Scientist: The target is a dual specificity protein phosphatase family protein from Bacillales: MNIVEMIPHQLYIGGKIKNSDLEFIYNHITAIINLRTEPDLLPFNFNQIVMVWTPLTISSTPGVNWTIKMTKLISRLIDSKHIVFLHDTIGIQRLGFVITAFYMYRFNLTRDQALALIRQKKSNINPPENYMNLLLEFEATLQRS

The starting antibody Fv, with heavy (HC) and light (LC) chains each numbered sequentially, is: VH: QVQLVQSGAEVKKPGSSVKVSCKASGYTFGDKKTHWVRQAPGQGLEWIGYIVPKVGLTEYNQKFKDKATITADESTNTAYMELSSLRSEDTAVYYCARQKRRIDYWGQGTLVTVSS VL: DIQMTQSPSTLSASVGDRVTITCSASSSLSFIHWYQQKPGKAPKLLIYTTSKLQSGVPARFSGSGSGTEFTLTISSLQPDDFATYYCHQNLSLPLTFGQGTKVEVK

Colleague: Every structure and outcome here is computed rather than measured.

Scientist: What happens with HC Tyr50Phe, HC Lys54Ala, HC Leu57Ser and LC Lys52Ser together? In that order, the original residues hydrogen-bond to the target's Gln113, rest on Phe107, rest on Leu117 and graze Arg144.

Colleague: Predicted binding is much weaker, with no reliable pose, so the parent sequence stays. Removing a hydroxyl and shortening three side chains may strip away too much contact.

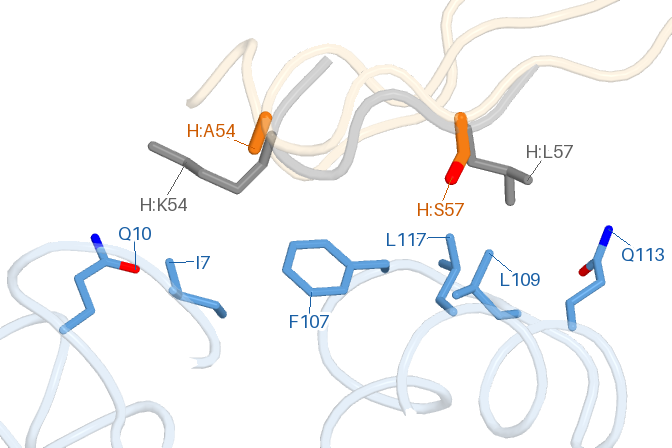
HC Leu57Ser and HC Lys54Ala overlaid on the parent pose near target Phe107 and Leu117, with old side chains gray, new ones orange and target residues blue. Each close-up shows one of several predicted models, with close polar atoms joined by dashes; some don't hold up in repeat predictions, and the text doesn't count them.

Scientist: How about HC Val52Met with LC Leu93Arg? The valine lies against target Phe107, while the leucine has no consistent partner.

Colleague: The pair greatly reduces predicted binding and is dropped. No dependable pose emerges, and either replacement could be responsible.

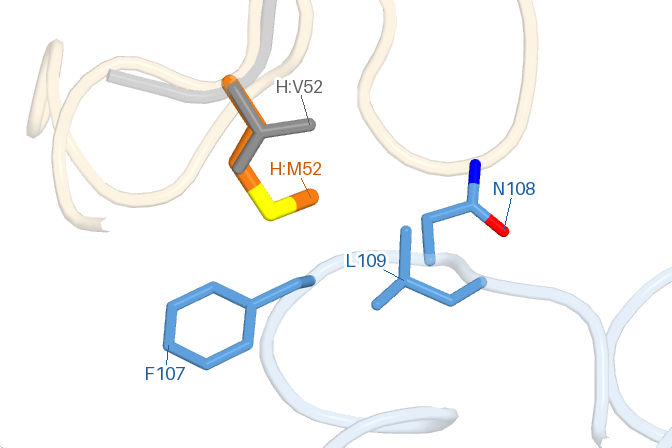
HC Val52Met overlaid on the parent pose, beside target Phe107, Asn108 and Leu109.

Scientist: And HC Val52Ile alone, at that same Phe107 contact?

Colleague: Predicted binding is far weaker, so valine stays. Isoleucine still reaches Phe107, but the pose shifts, separating HC Asp31 from Phe107 and breaking HC Glu59's hydrogen bond to target Gln113. The extra methyl group may fit poorly in this parent sequence.

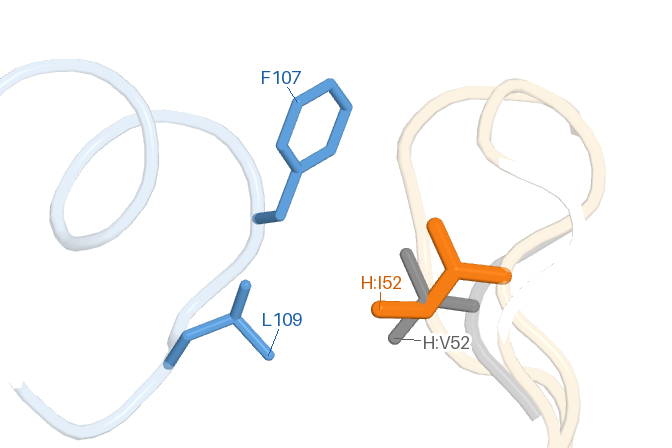
HC Val52Ile beside target Phe107 and Leu109.

Scientist: Take HC Val55Phe, HC Glu59Leu, LC Phe31Glu and LC Leu91Tyr. On the target, the valine touches Phe107 and Leu117, the glutamate bonds to Gln113, the phenylalanine covers Gln143 and Arg144, and the leucine meets Gln143.

Colleague: This candidate is set aside, with sharply reduced predicted binding. Without a trustworthy pose, the contacts cannot explain why.

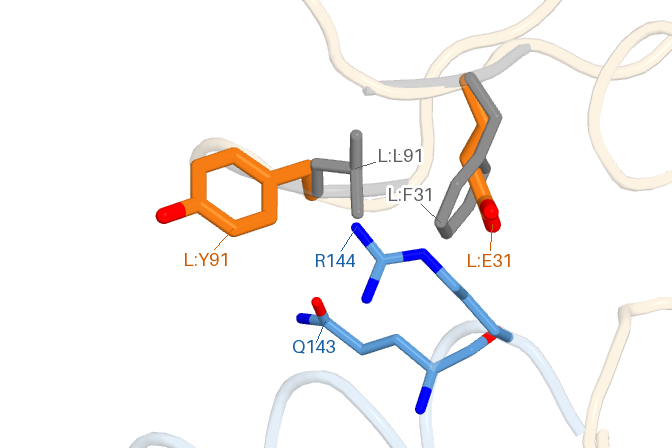
LC Leu91Tyr and LC Phe31Glu overlaid on the parent pose, near target Gln143 and Arg144.

Scientist: In CDR-H3, HC Arg101 hydrogen-bonds to the backbone of target Tyr105 and leans on Ser145. What does HC Arg101Ser do?

Colleague: Predicted binding is improved, and this becomes the parent sequence. Serine only brushes target Asn108 and Ser145, so the contacts don't explain the gain.

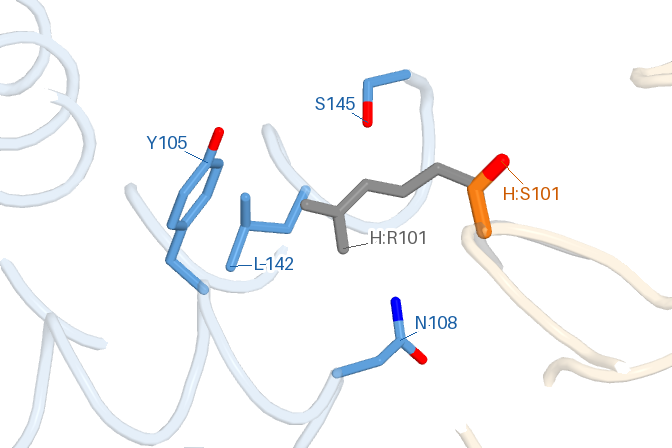
HC Arg101Ser among target Tyr105, Asn108 and Ser145.

Scientist: What about HC Val55Thr with LC Leu91Arg? The valine sits on target Phe107 and Leu117, and the leucine now just skims Gln143.

Colleague: Predicted binding is much weaker, and neither is kept. The antibody takes a different pose, with the threonine unpartnered and the arginine against target Pro43, bonding backbone to backbone with Phe44. A hydroxyl may suit the hydrophobic Phe107 patch poorly, though the arginine could also drive the move.

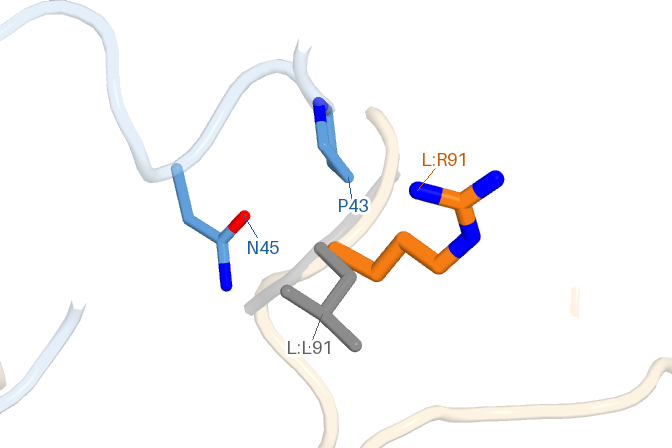
LC Leu91Arg near target Pro43 and Asn45, with the old binder overlaid on the new pose.

Scientist: HC Ser101 lightly touches target Asn108 and Ser145. How does HC Ser101Phe fare?

Colleague: It reduces predicted binding greatly, so serine remains. The ring lies against Ser145. Since arginine fits here, size alone is an unlikely cause; a rigid, nonpolar ring may suit these polar surroundings badly.

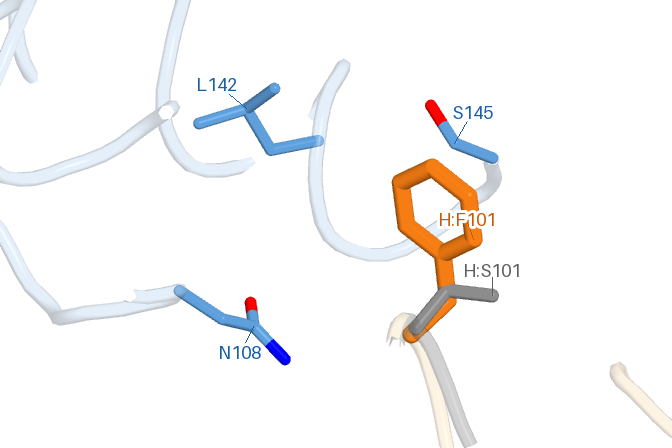
HC Ser101Phe near target Asn108, Leu142 and Ser145.

Scientist: Consider HC Val52Leu, HC Lys54Gly, HC Ser101Glu and LC Leu91Ser. The valine and lysine share target Phe107, the lysine also reaching Ile7. The serine grazes Asn108 and Ser145, and the leucine grazes Gln143.

Colleague: Predicted binding is far weaker and the pose is uncertain, so the parent sequence stands. Glycine gives up the side chain covering Ile7 and Phe107, which may contribute.

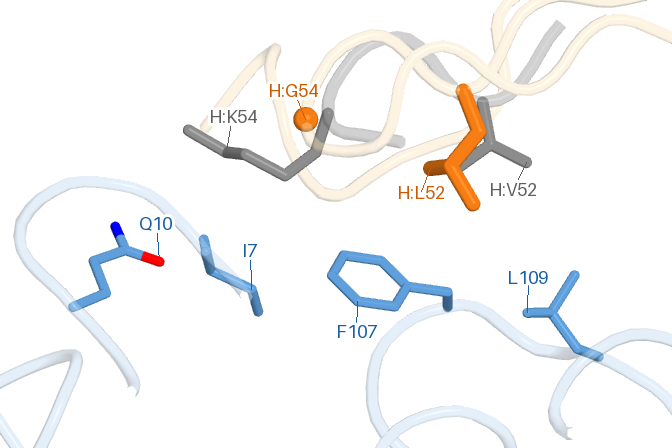
HC Val52Leu and HC Lys54Gly near target Ile7 and Phe107.

Scientist: Suppose HC Val52Ile, on target Phe107, comes with HC Arg102Thr. That arginine hydrogen-bonds to the backbone of target Ser145.

Colleague: Predicted binding is again heavily reduced, and both are discarded. No pose is convincing. Threonine may be too short to reach Ser145, but the isoleucine has already caused a large loss by itself.

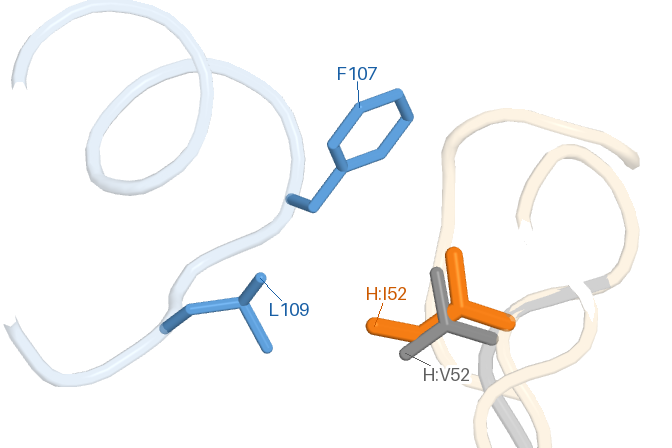
HC Val52Ile next to target Phe107 and Leu109.

Scientist: HC Lys54 stretches across target Ile7 and Phe107. What comes of HC Lys54Arg?

Colleague: Stronger predicted binding, and a new parent sequence. Arginine keeps both contacts and adds a hydrogen bond to target Gln10. Its reach and broad, flat tip probably outweigh the nearby positive charge of target Arg106.

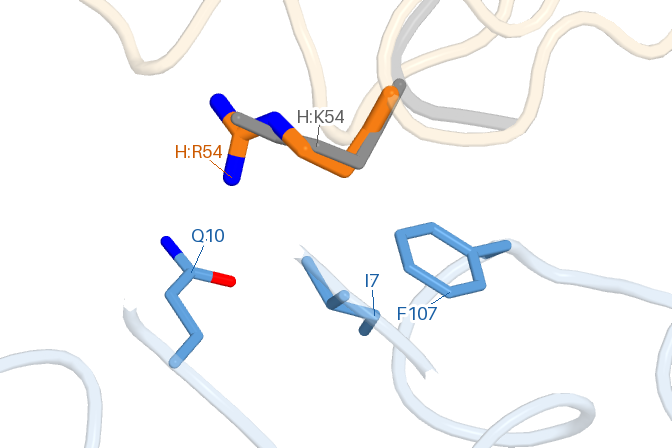
HC Lys54Arg with target Ile7, Gln10 and Phe107.

Scientist: What of HC Tyr50Leu, HC Val52Phe, HC Ser101Leu and LC Leu93Tyr? On the target, the old residues respectively bond to Gln113, press on Phe107, brush Asn108 and Ser145, and brush Gln113.

Colleague: Predicted binding is very much weaker, and none is retained. With no credible pose, a lost hydrogen bond and crowding at Phe107 are only guesses.

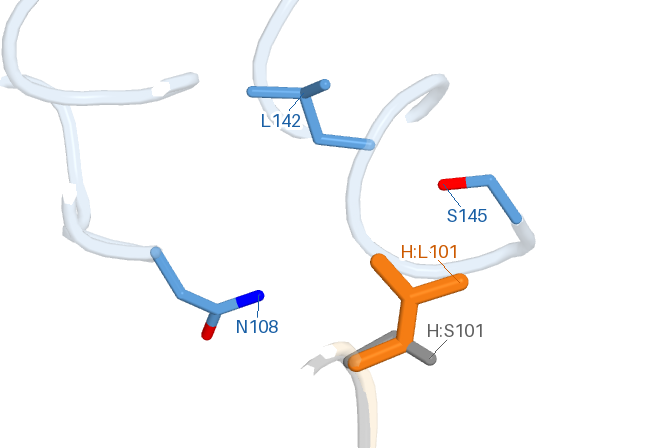
HC Ser101Leu overlaid on the parent pose, near target Asn108, Leu142 and Ser145.

Scientist: HC Lys100 hydrogen-bonds through its backbone to target Asn108, and LC Phe31 rests on Gln143 and Arg144. How do HC Lys100Asn and LC Phe31Gln do together?

Colleague: They improve predicted binding, and both join the parent sequence. The asparagine hardly touches Asn108, while the glutamine hydrogen-bonds to Gln143's backbone. An amide may suit that polar helix end better than a ring, though neither replacement is tested alone.

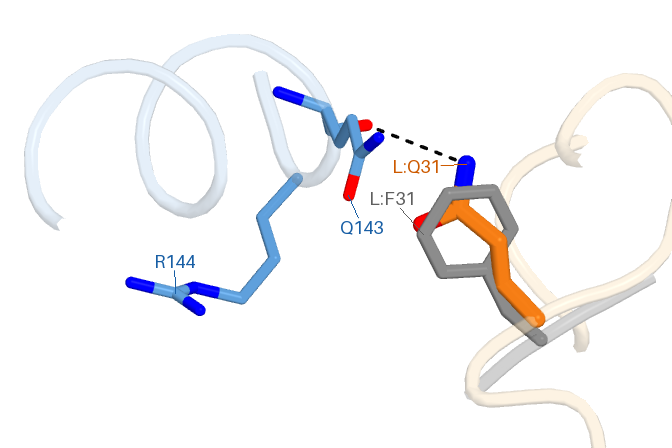
LC Phe31Gln beside target Gln143 and Arg144.

Scientist: What does HC Tyr50His do, given the tyrosine's hydrogen bond to target Gln113?

Colleague: Predicted binding is reduced, so tyrosine stays. Histidine finds no lasting contact, probably because it is shorter. The bonds from HC Glu59 to Gln113 and HC Lys33 to target Asn108 also disappear.

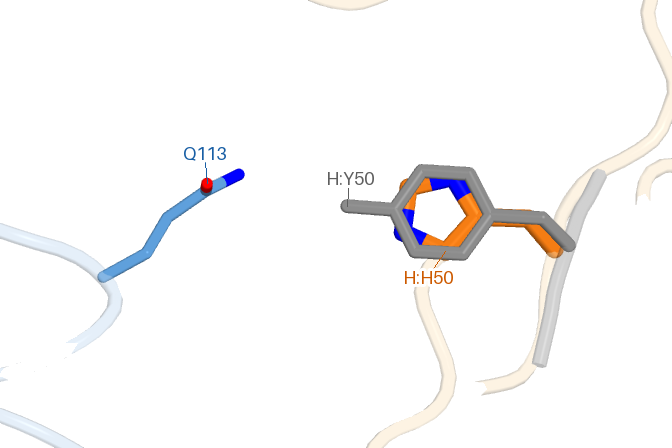
HC Tyr50His and target Gln113.

Scientist: Here are HC Tyr50Phe, HC Asn100Lys, LC Leu91Gln and LC Leu93Phe. In order, the outgoing residues bond to target Gln113, skim Asn108, lie on Gln143 and skim Gln113.

Colleague: Predicted binding is weaker, and the parent sequence holds. In a shifted pose, HC Phe50 grazes target Leu109 and HC Lys100 regains its backbone bond to Asn108. LC Gln91 bonds to Thr110 and Asp112, and LC Phe93 covers Gln113 and Leu117. These gains apparently cannot offset losses that include the tyrosine's bond and HC Asp31's salt bridge to Arg106.

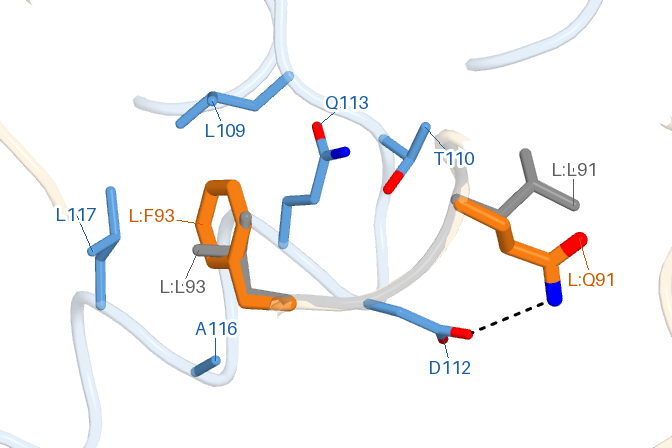
LC Leu91Gln and LC Leu93Phe near target Thr110, Asp112, Gln113 and Leu117, with the old binder overlaid on the new pose.

Scientist: Besides that salt bridge, HC Asp31 touches target Phe107. What follows from HC Asp31His?

Colleague: A large reduction in predicted binding, so aspartate is kept. Histidine lies against Arg106 and Phe107 but lacks the negative charge, which is probably what matters. HC Lys33 and HC Gln99 also lose hydrogen bonds to target Asn108, and HC Arg54 leaves Ile7.

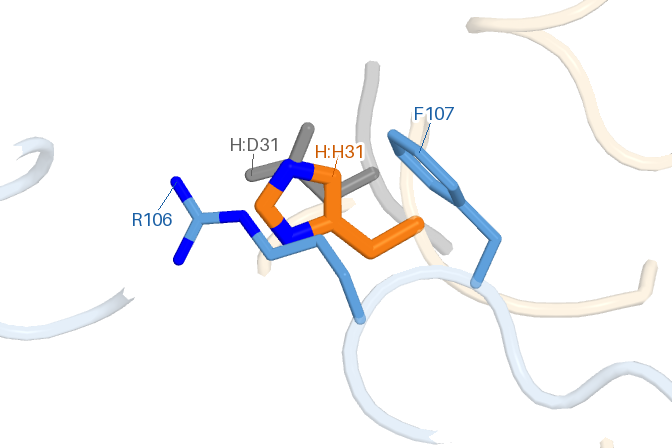
HC Asp31His with target Arg106 and Phe107.

Scientist: How about HC Val52Ile, HC Thr58Ile, HC Gln99Asn and HC Ser101Arg? The valine contacts target Phe107, the threonine has no regular partner, the glutamine bonds to Asn108, and the serine grazes Asn108 and Ser145.

Colleague: Predicted binding is stronger, and all four enter the parent sequence. HC Ile52 stays on Phe107, HC Ile58 has no steady partner, and HC Asn99 keeps the Asn108 bond. HC Arg101 bonds to target Tyr105's backbone and leans on Asn108. LC Gln31 and LC Thr49 settle against Gln143 and Arg144, although HC Lys33 and HC Glu59 each lose a hydrogen bond. HC Ile52 and HC Arg101 each fared worse earlier, so their value seems to depend on their neighbours.

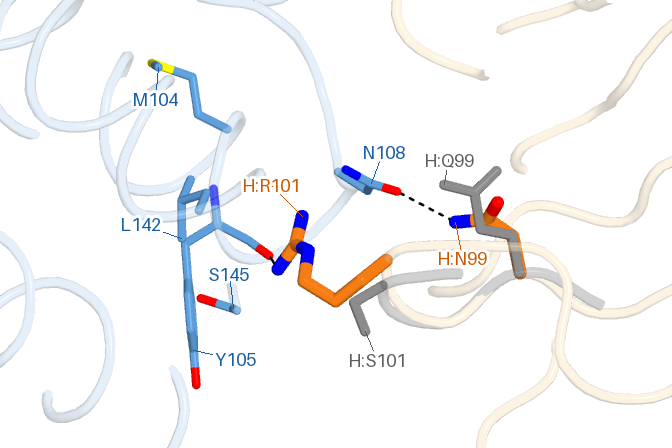
HC Ser101Arg and HC Gln99Asn near target Tyr105, Asn108 and Ser145.

Scientist: And HC Arg54Ala, where the arginine spans target Ile7 and Phe107?

Colleague: It gives weaker predicted binding and is not adopted. Alanine scarcely reaches Phe107 and loses Ile7, suggesting that this position needs length.

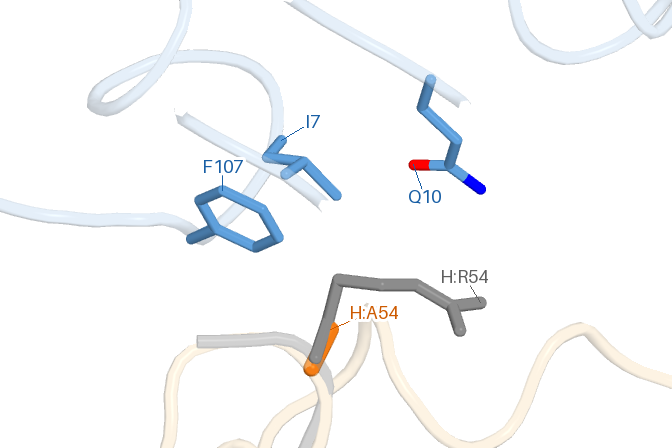
HC Arg54Ala near target Ile7, Gln10 and Phe107.

Scientist: Which design comes out best overall?

Colleague: The one carrying HC Val52Ile, HC Lys54Arg, HC Thr58Ile, HC Gln99Asn, HC Lys100Asn and LC Phe31Gln, with HC Arg101 restored. Its modelled interface is confident, and predicted binding is far stronger than at the start: VH: QVQLVQSGAEVKKPGSSVKVSCKASGYTFGDKKTHWVRQAPGQGLEWIGYIIPRVGLIEYNQKFKDKATITADESTNTAYMELSSLRSEDTAVYYCARNNRRIDYWGQGTLVTVSS VL: DIQMTQSPSTLSASVGDRVTITCSASSSLSQIHWYQQKPGKAPKLLIYTTSKLQSGVPARFSGSGSGTEFTLTISSLQPDDFATYYCHQNLSLPLTFGQGTKVEVK

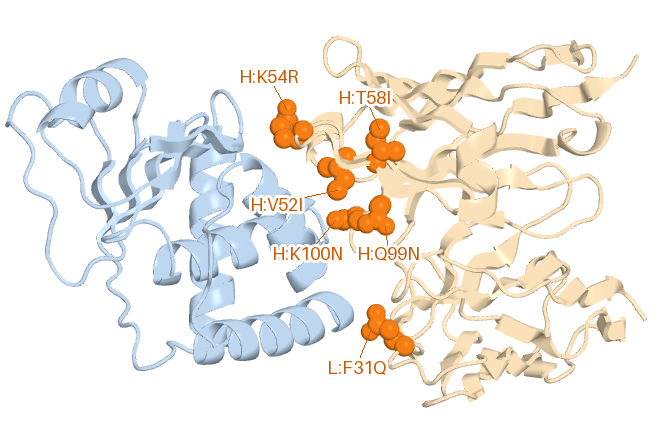
The whole final complex, with the target pale blue, the binder pale orange and side chains that differ from the start as orange spheres.

Scientist: So what does this target want from a binder?

Colleague: The predictions favor hydrophobic cover from CDR-H2: compact, branched HC Ile52 on target Phe107, HC Val55 on Tyr103, Phe107 and Leu117, and long HC Arg54 across Ile7 and Phe107. Around that, they favor a negative charge at HC 31 for target Arg106 and tyrosine at HC 50 to reach Gln113.

Polar groups do much of the rest. HC Lys33 and HC Asn99 engage target Asn108, while HC Arg101, HC Arg102, LC Gln31 and LC Lys52 bond to the backbones of Tyr105, Ser145, Gln143 and Arg144, respectively. LC Leu91 and LC Thr49 rest against that same end of the target.

The clearest things to avoid, according to the predictions, are losing the charge at HC 31, shortening HC 50 or HC 54, and placing phenylalanine at HC 101. Extra bulk at HC 52 calls for caution, since isoleucine is favored there only alongside other replacements.